# A nanobody against a bacterial mRNA interferase, swap by swap

The target is an mRNA interferase from bacteria, a family of toxins that cut messenger RNA. The binder is a nanobody of 124 residues. Every structure and every verdict on binding here is a prediction drawn from a modeled interface, not a measurement.

Target sequence: MKNDNLPKRGDIWLTNFDPTIGAEIRKIRPAIIISSDGIGRLPIKLIAPITDWKNYFNNDSWHIKIEPDLENNLSKVSTVDLLQIRGMDLQRLVKKIGVCSSEVMDKISAGIALLVEYEG

Starting nanobody: QVQLQESGGGLVQAGGSLRLSCTVSGRILSTSSMGWFRQAAGKGREFVAAMYWSDGKTYHTDSVKGRFTISKDSAKNTMYLQMNSLKPEDTAVYYCAHEDYYLDEDSFTYFDNWGQGTQVTVSS

Predicted complex (target, then binder):
Amino acid sequence: MKNDNLPKRGDIWLTNFDPTIGAEIRKIRPAIIISSDGIGRLPIKLIAPITDWKNYFNNDSWHIKIEPDLENNLSKVSTVDLLQIRGMDLQRLVKKIGVCSSEVMDKISAGIALLVEYEG
Amino acid sequence: QVQLQESGGGLVQAGGSLRLSCTVSGRILSTSSMGWFRQAAGKGREFVAAMYWSDGKTYHTDSVKGRFTISKDSAKNTMYLQMNSLKPEDTAVYYCAHEDYYLDEDSFTYFDNWGQGTQVTVSS
Repeated sequence: MKNDNLPKRGDIWLTNFDPTIGAEIRKIRPAIIISSDGIGRLPIKLIAPITDWKNYFNNDSWHIKIEPDLENNLSKVSTVDLLQIRGMDLQRLVKKIGVCSSEVMDKISAGIALLVEYEG
Repeated sequence: QVQLQESGGGLVQAGGSLRLSCTVSGRILSTSSMGWFRQAAGKGREFVAAMYWSDGKTYHTDSVKGRFTISKDSAKNTMYLQMNSLKPEDTAVYYCAHEDYYLDEDSFTYFDNWGQGTQVTVSS
């Protein structure tokens, strides 16, 4: 009955990023869980924050565009910010708001691979 | 759990004014964020304006600054959008939205509760 509330890869959760330092993303905002569900018992997930979309983001590989759909429940065209990926304790997750499509998850994974210079 | 009802939409000539109302049933927490969005036919939903309920601090998208003003009447549990100097480009369904949390002002990418919308049509 409660298992659909367990945080899983591809989930979008309203997430508390505070406290933070410097240029780190702050405040309460949506975030996508990107880490594998197969990682152990630690209450830590890798997450990527969701922020506003800017047209000049088309020129880089770390801002993934995400458009609202029936599954993700976002209010407007938004950005997944891959430079702001964090390992976060589950206690930072406020509530589940939706699920990211497999197509966007594939783009996220490809973007991360580029950022870390993974070639296979 | 809140429910939202918009009113005040209609047909207006370019240059005219309308005031939209969003009446909220249920408790509005002092930590709440409230917003107005709009969606024109064939386009995605876009942010128009928002406010924090307790301190009344407001935010407007650039295309409406100086023309639209978000405000509230706490006694009536009502948020308003005063729209002046209307342009045909403002034609859209306008939605009010609510979230219990102080949302980051440069992301307003998720609101939990939404009204059903009210049509605003600006004739040229």

Residues are numbered sequentially along each chain, not by an antibody scheme.

The nanobody sits mainly on its long CDR3 loop. At one end of the site, binder Asp104 forms a salt bridge with target Arg29 and Glu105 forms one with target Lys27. In the middle, Tyr101 packs on target Leu14, Ile28 and Val94, while Tyr110 rests on target Pro30, Asn73 and Ile97. Ser107 and Thr109 lie against target Thr51, and Thr109 and Phe111 hydrogen-bond to target Ser75 through their backbones. Glu99 and Asp112 both pair with target Lys95. From the framework, Phe37 and Trp114 pack on Ser75, Phe47 packs on Lys76, and the Arg45 side chain hydrogen-bonds to the backbone of Ser75. This design is the first template.

## D104Q, F108E, Y110I, F111Q

With D104Q, F108E, Y110I and F111Q together, the variant ranks far lower than the template, which is kept. The template's Asp104 pairs with target Arg29, and its Tyr110 covers Pro30, Asn73 and Ile97. The variant has no reliably modeled position on the target, so its own contacts can't be read. One likely factor is that Gln104 is neutral and cannot replace the salt bridge to Arg29, though four swaps share the result.

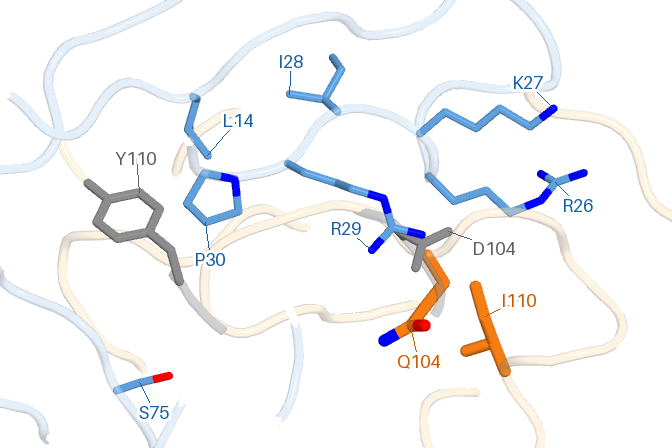
Close-up of D104Q and Y110I, with old side chains gray, new ones orange and target residues blue, including Leu14, Lys27, Arg29, Pro30 and Ser75. Dashes in these pictures mark polar contacts in a single prediction; a bond that most other predictions lack is treated as absent in the text.

## L103I, D104Q, S107T, F108L

Here L103I, D104Q, S107T and F108L are combined, and the predicted effect is strongly negative; the starting design remains the template. Leu103 and Phe108 make only marginal contact with the target, whereas Asp104 holds Lys27 and Arg29 and Ser107 packs on Thr51. Again no dependable pose emerges. The loss of charge at 104 may contribute, as it may in the previous variant, but neither isolates it.

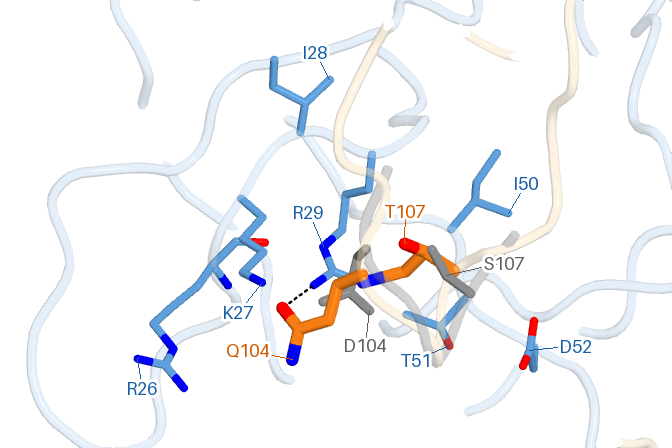
Close-up of D104Q and S107T beside target residues Lys27, Arg29, Ile50, Thr51 and Asp52.

## L103I, E105H, F108M, Y110K

The variant carrying L103I, E105H, F108M and Y110K is expected to be a much weaker binder, so the template does not change. Glu105 gives up its salt bridge with target Lys27, and Tyr110 its packing on Pro30, Asn73 and Ile97. The new side chains cannot be placed with any assurance. Lys110 probably suits this spot poorly, since it brings a charge to a largely nonpolar patch.

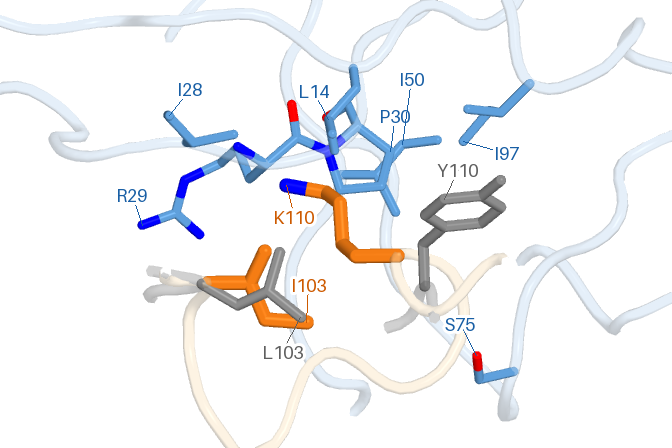
Close-up of Y110K and L103I, laid onto the template's pose, with target residues Leu14, Arg29, Pro30, Ser75 and Ile97.

## L103E, D112Q

L103E and D112Q come as a pair, and computed binding goes up: this variant becomes the new template. Leu103 only grazes target Leu14 and Ile28, but Glu103 packs on Arg29 and forms a salt bridge with it. Gln112 trades a salt bridge with Lys95 for a hydrogen bond. Elsewhere Asp104 now pairs with target Arg26, while Glu105 loses its salt bridge with Lys27. The added negative charge beside Arg29 is a plausible source of the gain, though the two swaps are not separated.

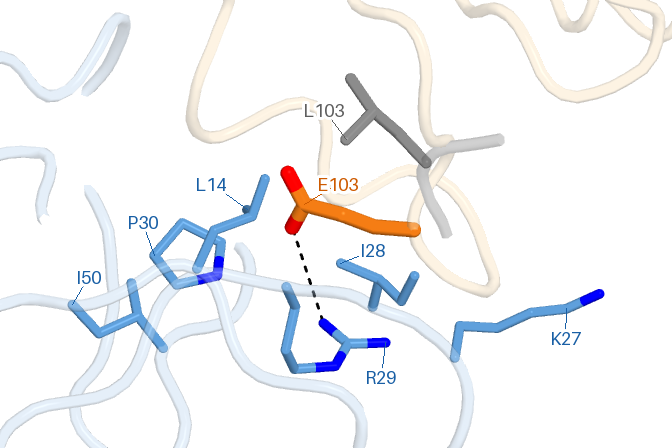
Close-up of L103E with target residues Leu14, Lys27, Ile28, Arg29, Pro30 and Ile50.

## D104L, S107W

D104L and S107W, made on the new template, give a variant that is predicted to bind far more weakly, and it is not carried forward. In the template, Asp104 pairs with target Arg26. The Ser107 side chain hydrogen-bonds to the backbone of Asp52, and its backbone bonds to Lys76. None of this can be traced in the variant, whose pose is unsettled. Leu104 has no charge to offer Arg26, which may be part of the cost.

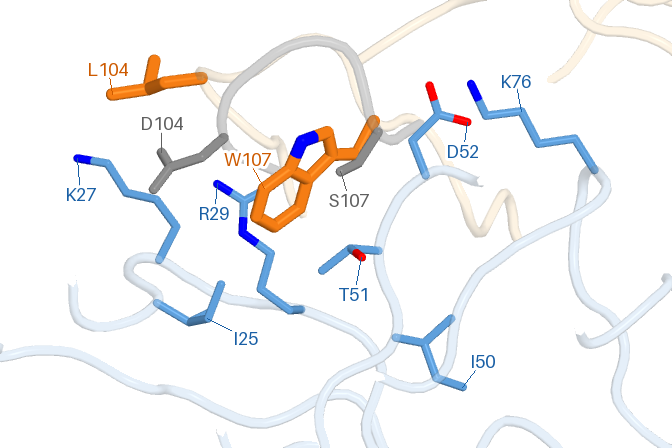
Close-up of S107W and D104L with target residues Lys27, Arg29, Thr51, Asp52 and Lys76.

## S107G, T109G, Y110D, F111T

This variant takes S107G, T109G, Y110D and F111T at once and ranks far lower; the L103E, D112Q design stays as template. Thr109 had packed on target Ile50, Thr51 and Ser78, and Tyr110 on Leu14, Pro30 and Ile97. With no trustworthy pose, the new contacts are unknown. Asp110 likely fares badly because it sets a charge against mostly nonpolar neighbors.

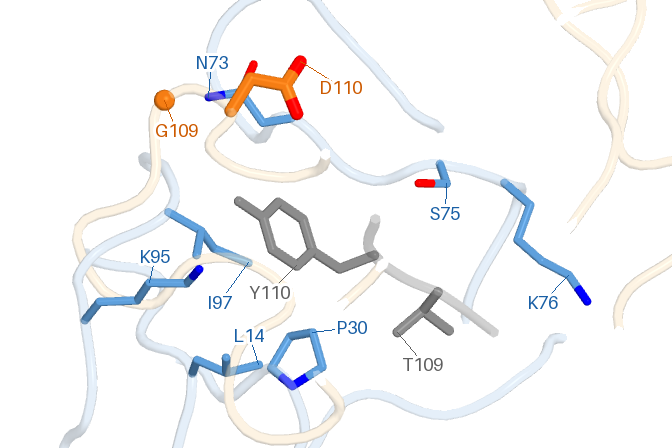
Close-up of T109G and Y110D, laid onto the template's pose, with target residues Leu14, Pro30, Ser75, Lys76 and Ile97.

## D106W, S107N, Y110G, F111I

Four swaps, D106W, S107N, Y110G and F111I, are made together, and computed binding goes down sharply, leaving the template in place. Asp106 sits close to target Asp52, a like charge, yet its backbone hydrogen-bonds to Lys76. Removing the acid does not rescue this variant, and the model finds no firm placement for it. Gly110 has no side chain to cover Leu14, Pro30 and Ile97, which may matter here.

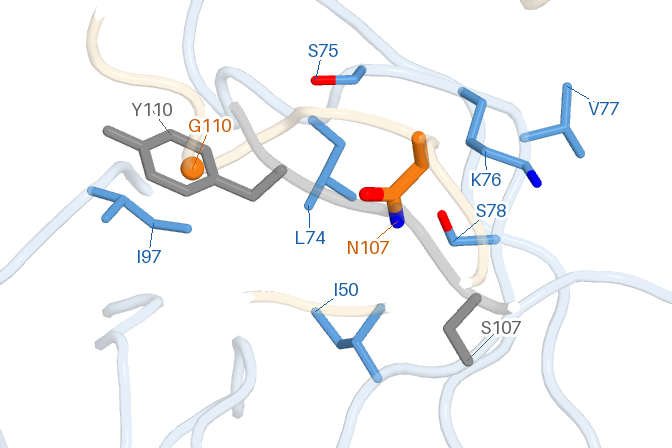
Close-up of Y110G and S107N, laid onto the template's pose, with target residues Ile50, Ser75, Lys76, Ser78 and Ile97.

## Y102F, S107G, F108W, F111I

Y102F, S107G, F108W and F111I together produce a variant expected to be a far weaker binder, and the template holds. Tyr102 packs on target Lys27, and Ser107 reaches Thr51, Asp52 and Lys76. The modeled position is too uncertain to show what replaces these contacts. Gly107 cannot make the side-chain hydrogen bond to Asp52, one possible contributor among four.

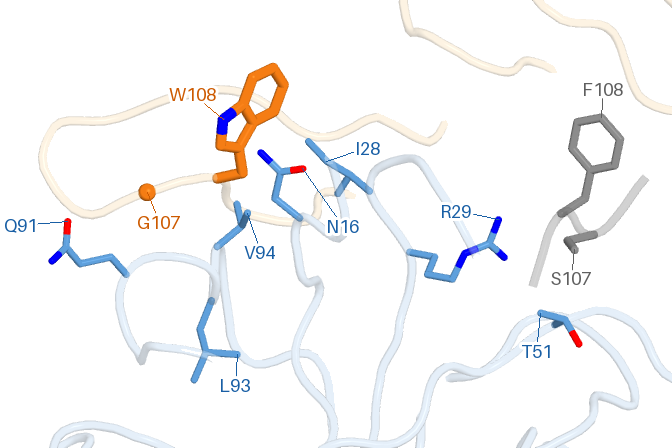
Close-up of F108W and S107G, laid onto the template's pose, with target residues Asn16, Ile28, Arg29, Thr51 and Val94.

## D104E, S107G, Y110L, F111Y

Next come D104E, S107G, Y110L and F111Y, and the variant ranks far below the template, which again carries on. Glu104 keeps the negative charge that Asp104 presents to target Arg26, so charge alone does not preserve predicted binding in this company. Leu110 is nonpolar but not aromatic, which may make it a poor stand-in for Tyr on Leu14, Pro30 and Ile97. No clear pose is available to test that idea.

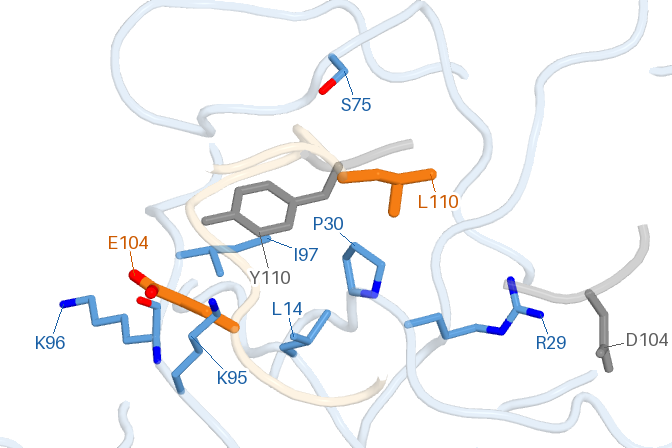
Close-up of Y110L and D104E, laid onto the template's pose, with target residues Leu14, Arg29, Pro30, Ser75 and Ile97.

## Y101W, F108K

Only Y101W and F108K change here, yet the predicted effect is strongly negative and the template is retained. Tyr101 packs on target Leu14 and Ile28; Phe108 lies at the edge, near Ser75 and Lys76. The variant cannot be placed reliably. Trp101 is larger than Tyr and may not fit the same space, but Lys108 could equally be involved.

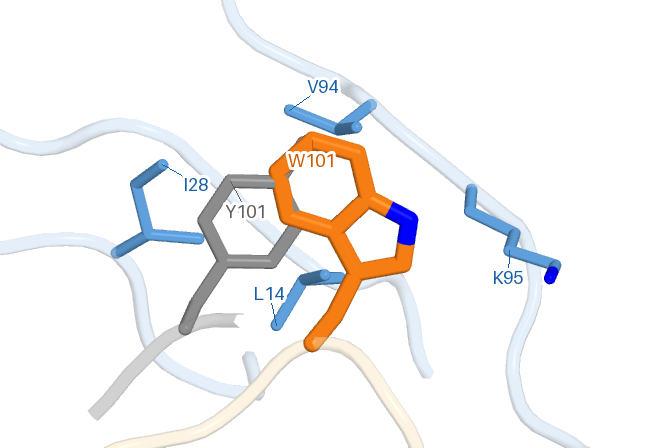
Close-up of Y101W with target residues Leu14, Ile28, Val94 and Lys95.

## E99N, T109I

With E99N and T109I, the variant is expected to be a weaker binder, and the template stays. This time the pose is readable. Asn99 loses the salt bridge with target Lys95. Ile109 keeps its backbone bonding to Ser75 and packs on Pro30, Ile50, Thr51 and Lys76. Glu103 and Asp104 also lose their salt bridges with Arg29 and Arg26. The lost charge pairs probably outweigh the extra packing.

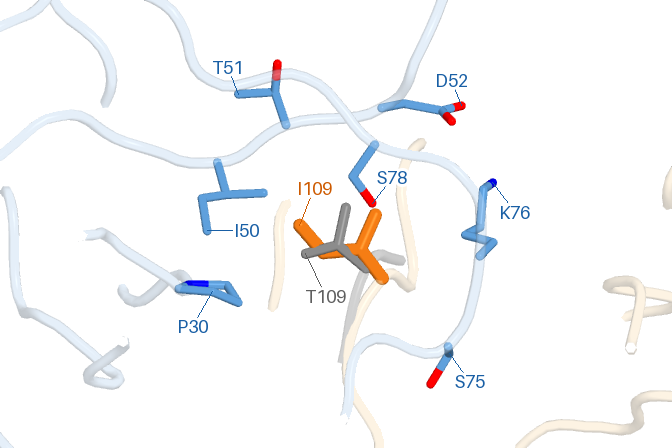
Close-up of T109I with target residues Pro30, Ile50, Thr51, Asp52, Ser75, Lys76 and Ser78.

## Y52R, E99N, T109I, F111V

The same E99N and T109I return, joined by Y52R and F111V, and this variant is predicted to bind far more tightly than the template. It becomes the new template. Ile109 packs on target Pro30, Ile50, Thr51, Asp52 and Lys76, and Asp106 gains a salt bridge with Arg29. The losses at Glu99, Glu103 and Asp104 recur, though Glu103 and Asp104 now both pair with Lys27. Val111 keeps the backbone hydrogen bond to Ser75, and Arg52, like Tyr52, has no steady contact. The reversal therefore comes with Y52R and F111V, but the contacts don't show how, or which of the two matters.

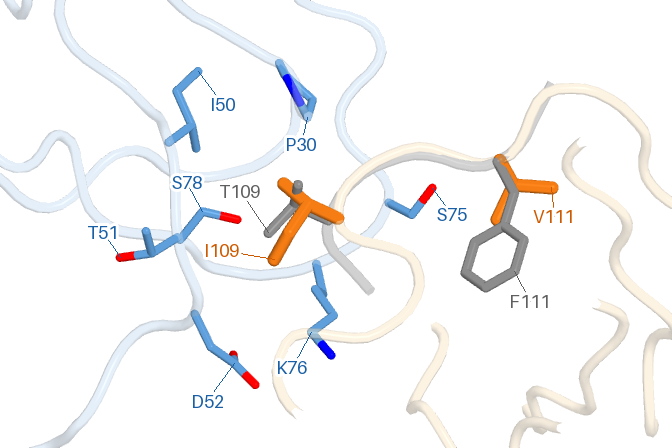
Close-up of T109I and F111V with target residues Pro30, Ile50, Thr51, Asp52, Ser75, Lys76 and Ser78.

## Y110W, V111Y

Y110W and V111Y on the new template yield a variant that ranks far lower, so it is set aside. Trp110 still packs on target Leu14 and Ile97, and Tyr111 still bonds to Ser75 through its backbone. What disappears lies nearby: the Asp106 salt bridge with Arg29 and the Ser107 backbone bond to Lys76. The larger side chains may disturb the loop, though the contacts don't prove it.

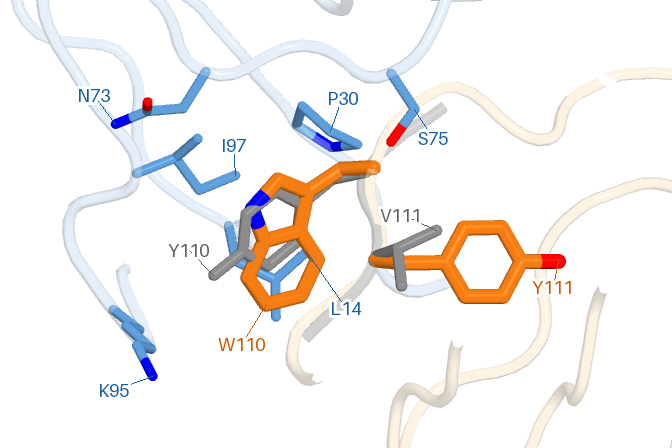
Close-up of Y110W and V111Y with target residues Leu14, Pro30, Asn73, Ser75, Lys95 and Ile97.

## D104F, Y110F

Pairing D104F with Y110F sends computed binding far down, and the template is unchanged. Phe110 retains the packing on target Leu14 and Ile97, but Phe104 has no steady contact where Asp104 had paired with Lys27. New packing by Tyr102 on Leu14 and Glu103 on Lys27 does not compensate. An uncharged ring at 104 cannot form that salt bridge, a reasonable partial explanation.

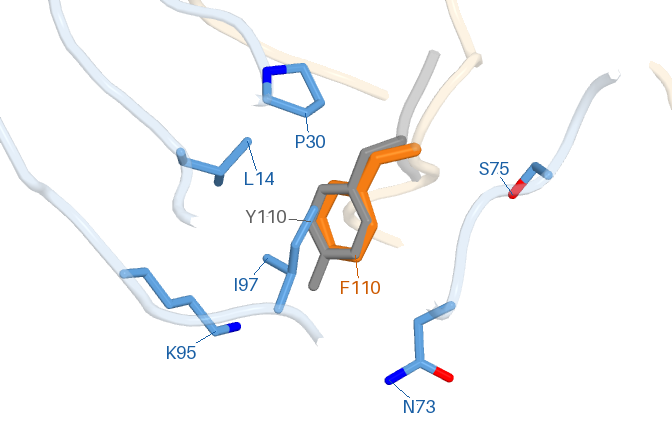
Close-up of Y110F with target residues Leu14, Pro30, Asn73, Ser75, Lys95 and Ile97.

## Y101T, Y102F, E103D, Q112L

For Y101T, Y102F, E103D and Q112L combined, the prediction is a much weaker binder, and the template remains. Asp103 actually pairs with both target Lys27 and Arg29, where Glu103 pairs with Lys27 alone. Against that, Thr101 no longer reaches Leu14 and Ile28, Phe102 leaves Lys27, and Asp104 loses its salt bridge. Thr101 is probably too small to replace Tyr's packing. Position 112 is marginal before and after.

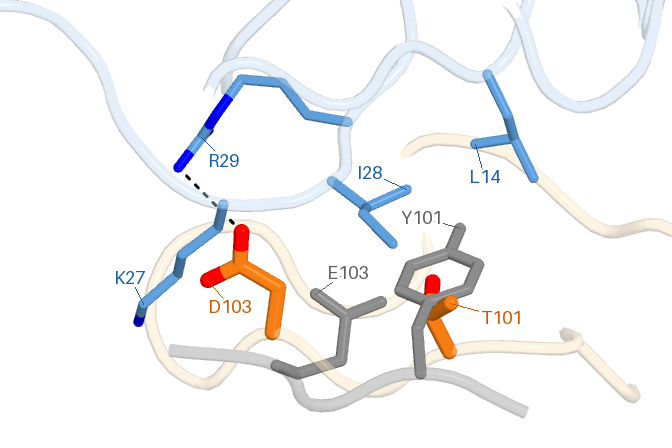
Close-up of E103D and Y101T with target residues Leu14, Lys27, Ile28 and Arg29.

## S107M, Y110T

S107M and Y110T make a variant that ranks far lower than the template, which is not replaced. Met107 keeps the backbone hydrogen bond to target Lys76. Thr110 packs on Pro30 and Ile97 but leaves Leu14. The smaller, non-aromatic side chain may cover this patch less well, yet so modest a change in contacts does not fully account for so large a drop.

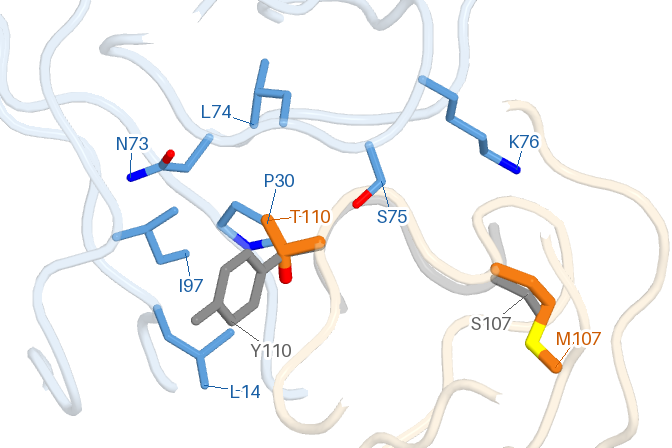
Close-up of Y110T and S107M with target residues Leu14, Pro30, Ser75, Lys76 and Ile97.

## The design that stands

The best design overall is the variant with Y52R, E99N, T109I and F111V added to L103E and D112Q. It ranks far higher than the starting nanobody, with moderate confidence in its modeled interface.

Final nanobody: QVQLQESGGGLVQAGGSLRLSCTVSGRILSTSSMGWFRQAAGKGREFVAAMRWSDGKTYHTDSVKGRFTISKDSAKNTMYLQMNSLKPEDTAVYYCAHNDYYEDEDSFIYVQNWGQGTQVTVSS

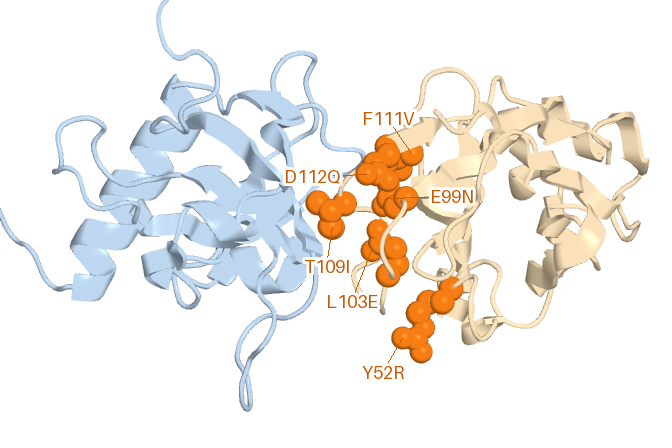
The whole final complex, target pale blue and binder pale orange, with the side chains that differ from the start as orange spheres.

## What this target wants from a binder

The predictions favor a CDR3 that brings acids to the target's basic edge and nonpolar or aromatic side chains to its center. Acids at 103, 104 and 106 face Lys27 and Arg29 in the final design. Every swap tried at Asp104 ranks far lower, even the one to Glu, though always alongside other changes.

Tyr101 and Tyr110 cover Leu14 and its neighbors, Ile28 and Ile97. Aliphatic, small, charged and even other aromatic replacements at 110 all accompany large predicted losses, so keeping Tyr is the safer choice. At 109, Ile packs broadly around Thr51, but its value depends on the company it keeps. Ser107 is also best left alone, as no replacement there ranks well.

At 111 the hydrogen bond to Ser75 comes from the backbone, so the side chain can vary; Val appears in the best design. The salt bridge from Glu99 to Lys95 seems dispensable in that setting. The things to avoid are uncharged side chains at 104, charge at 110, and reading any single swap as proven when it was only tested in a group.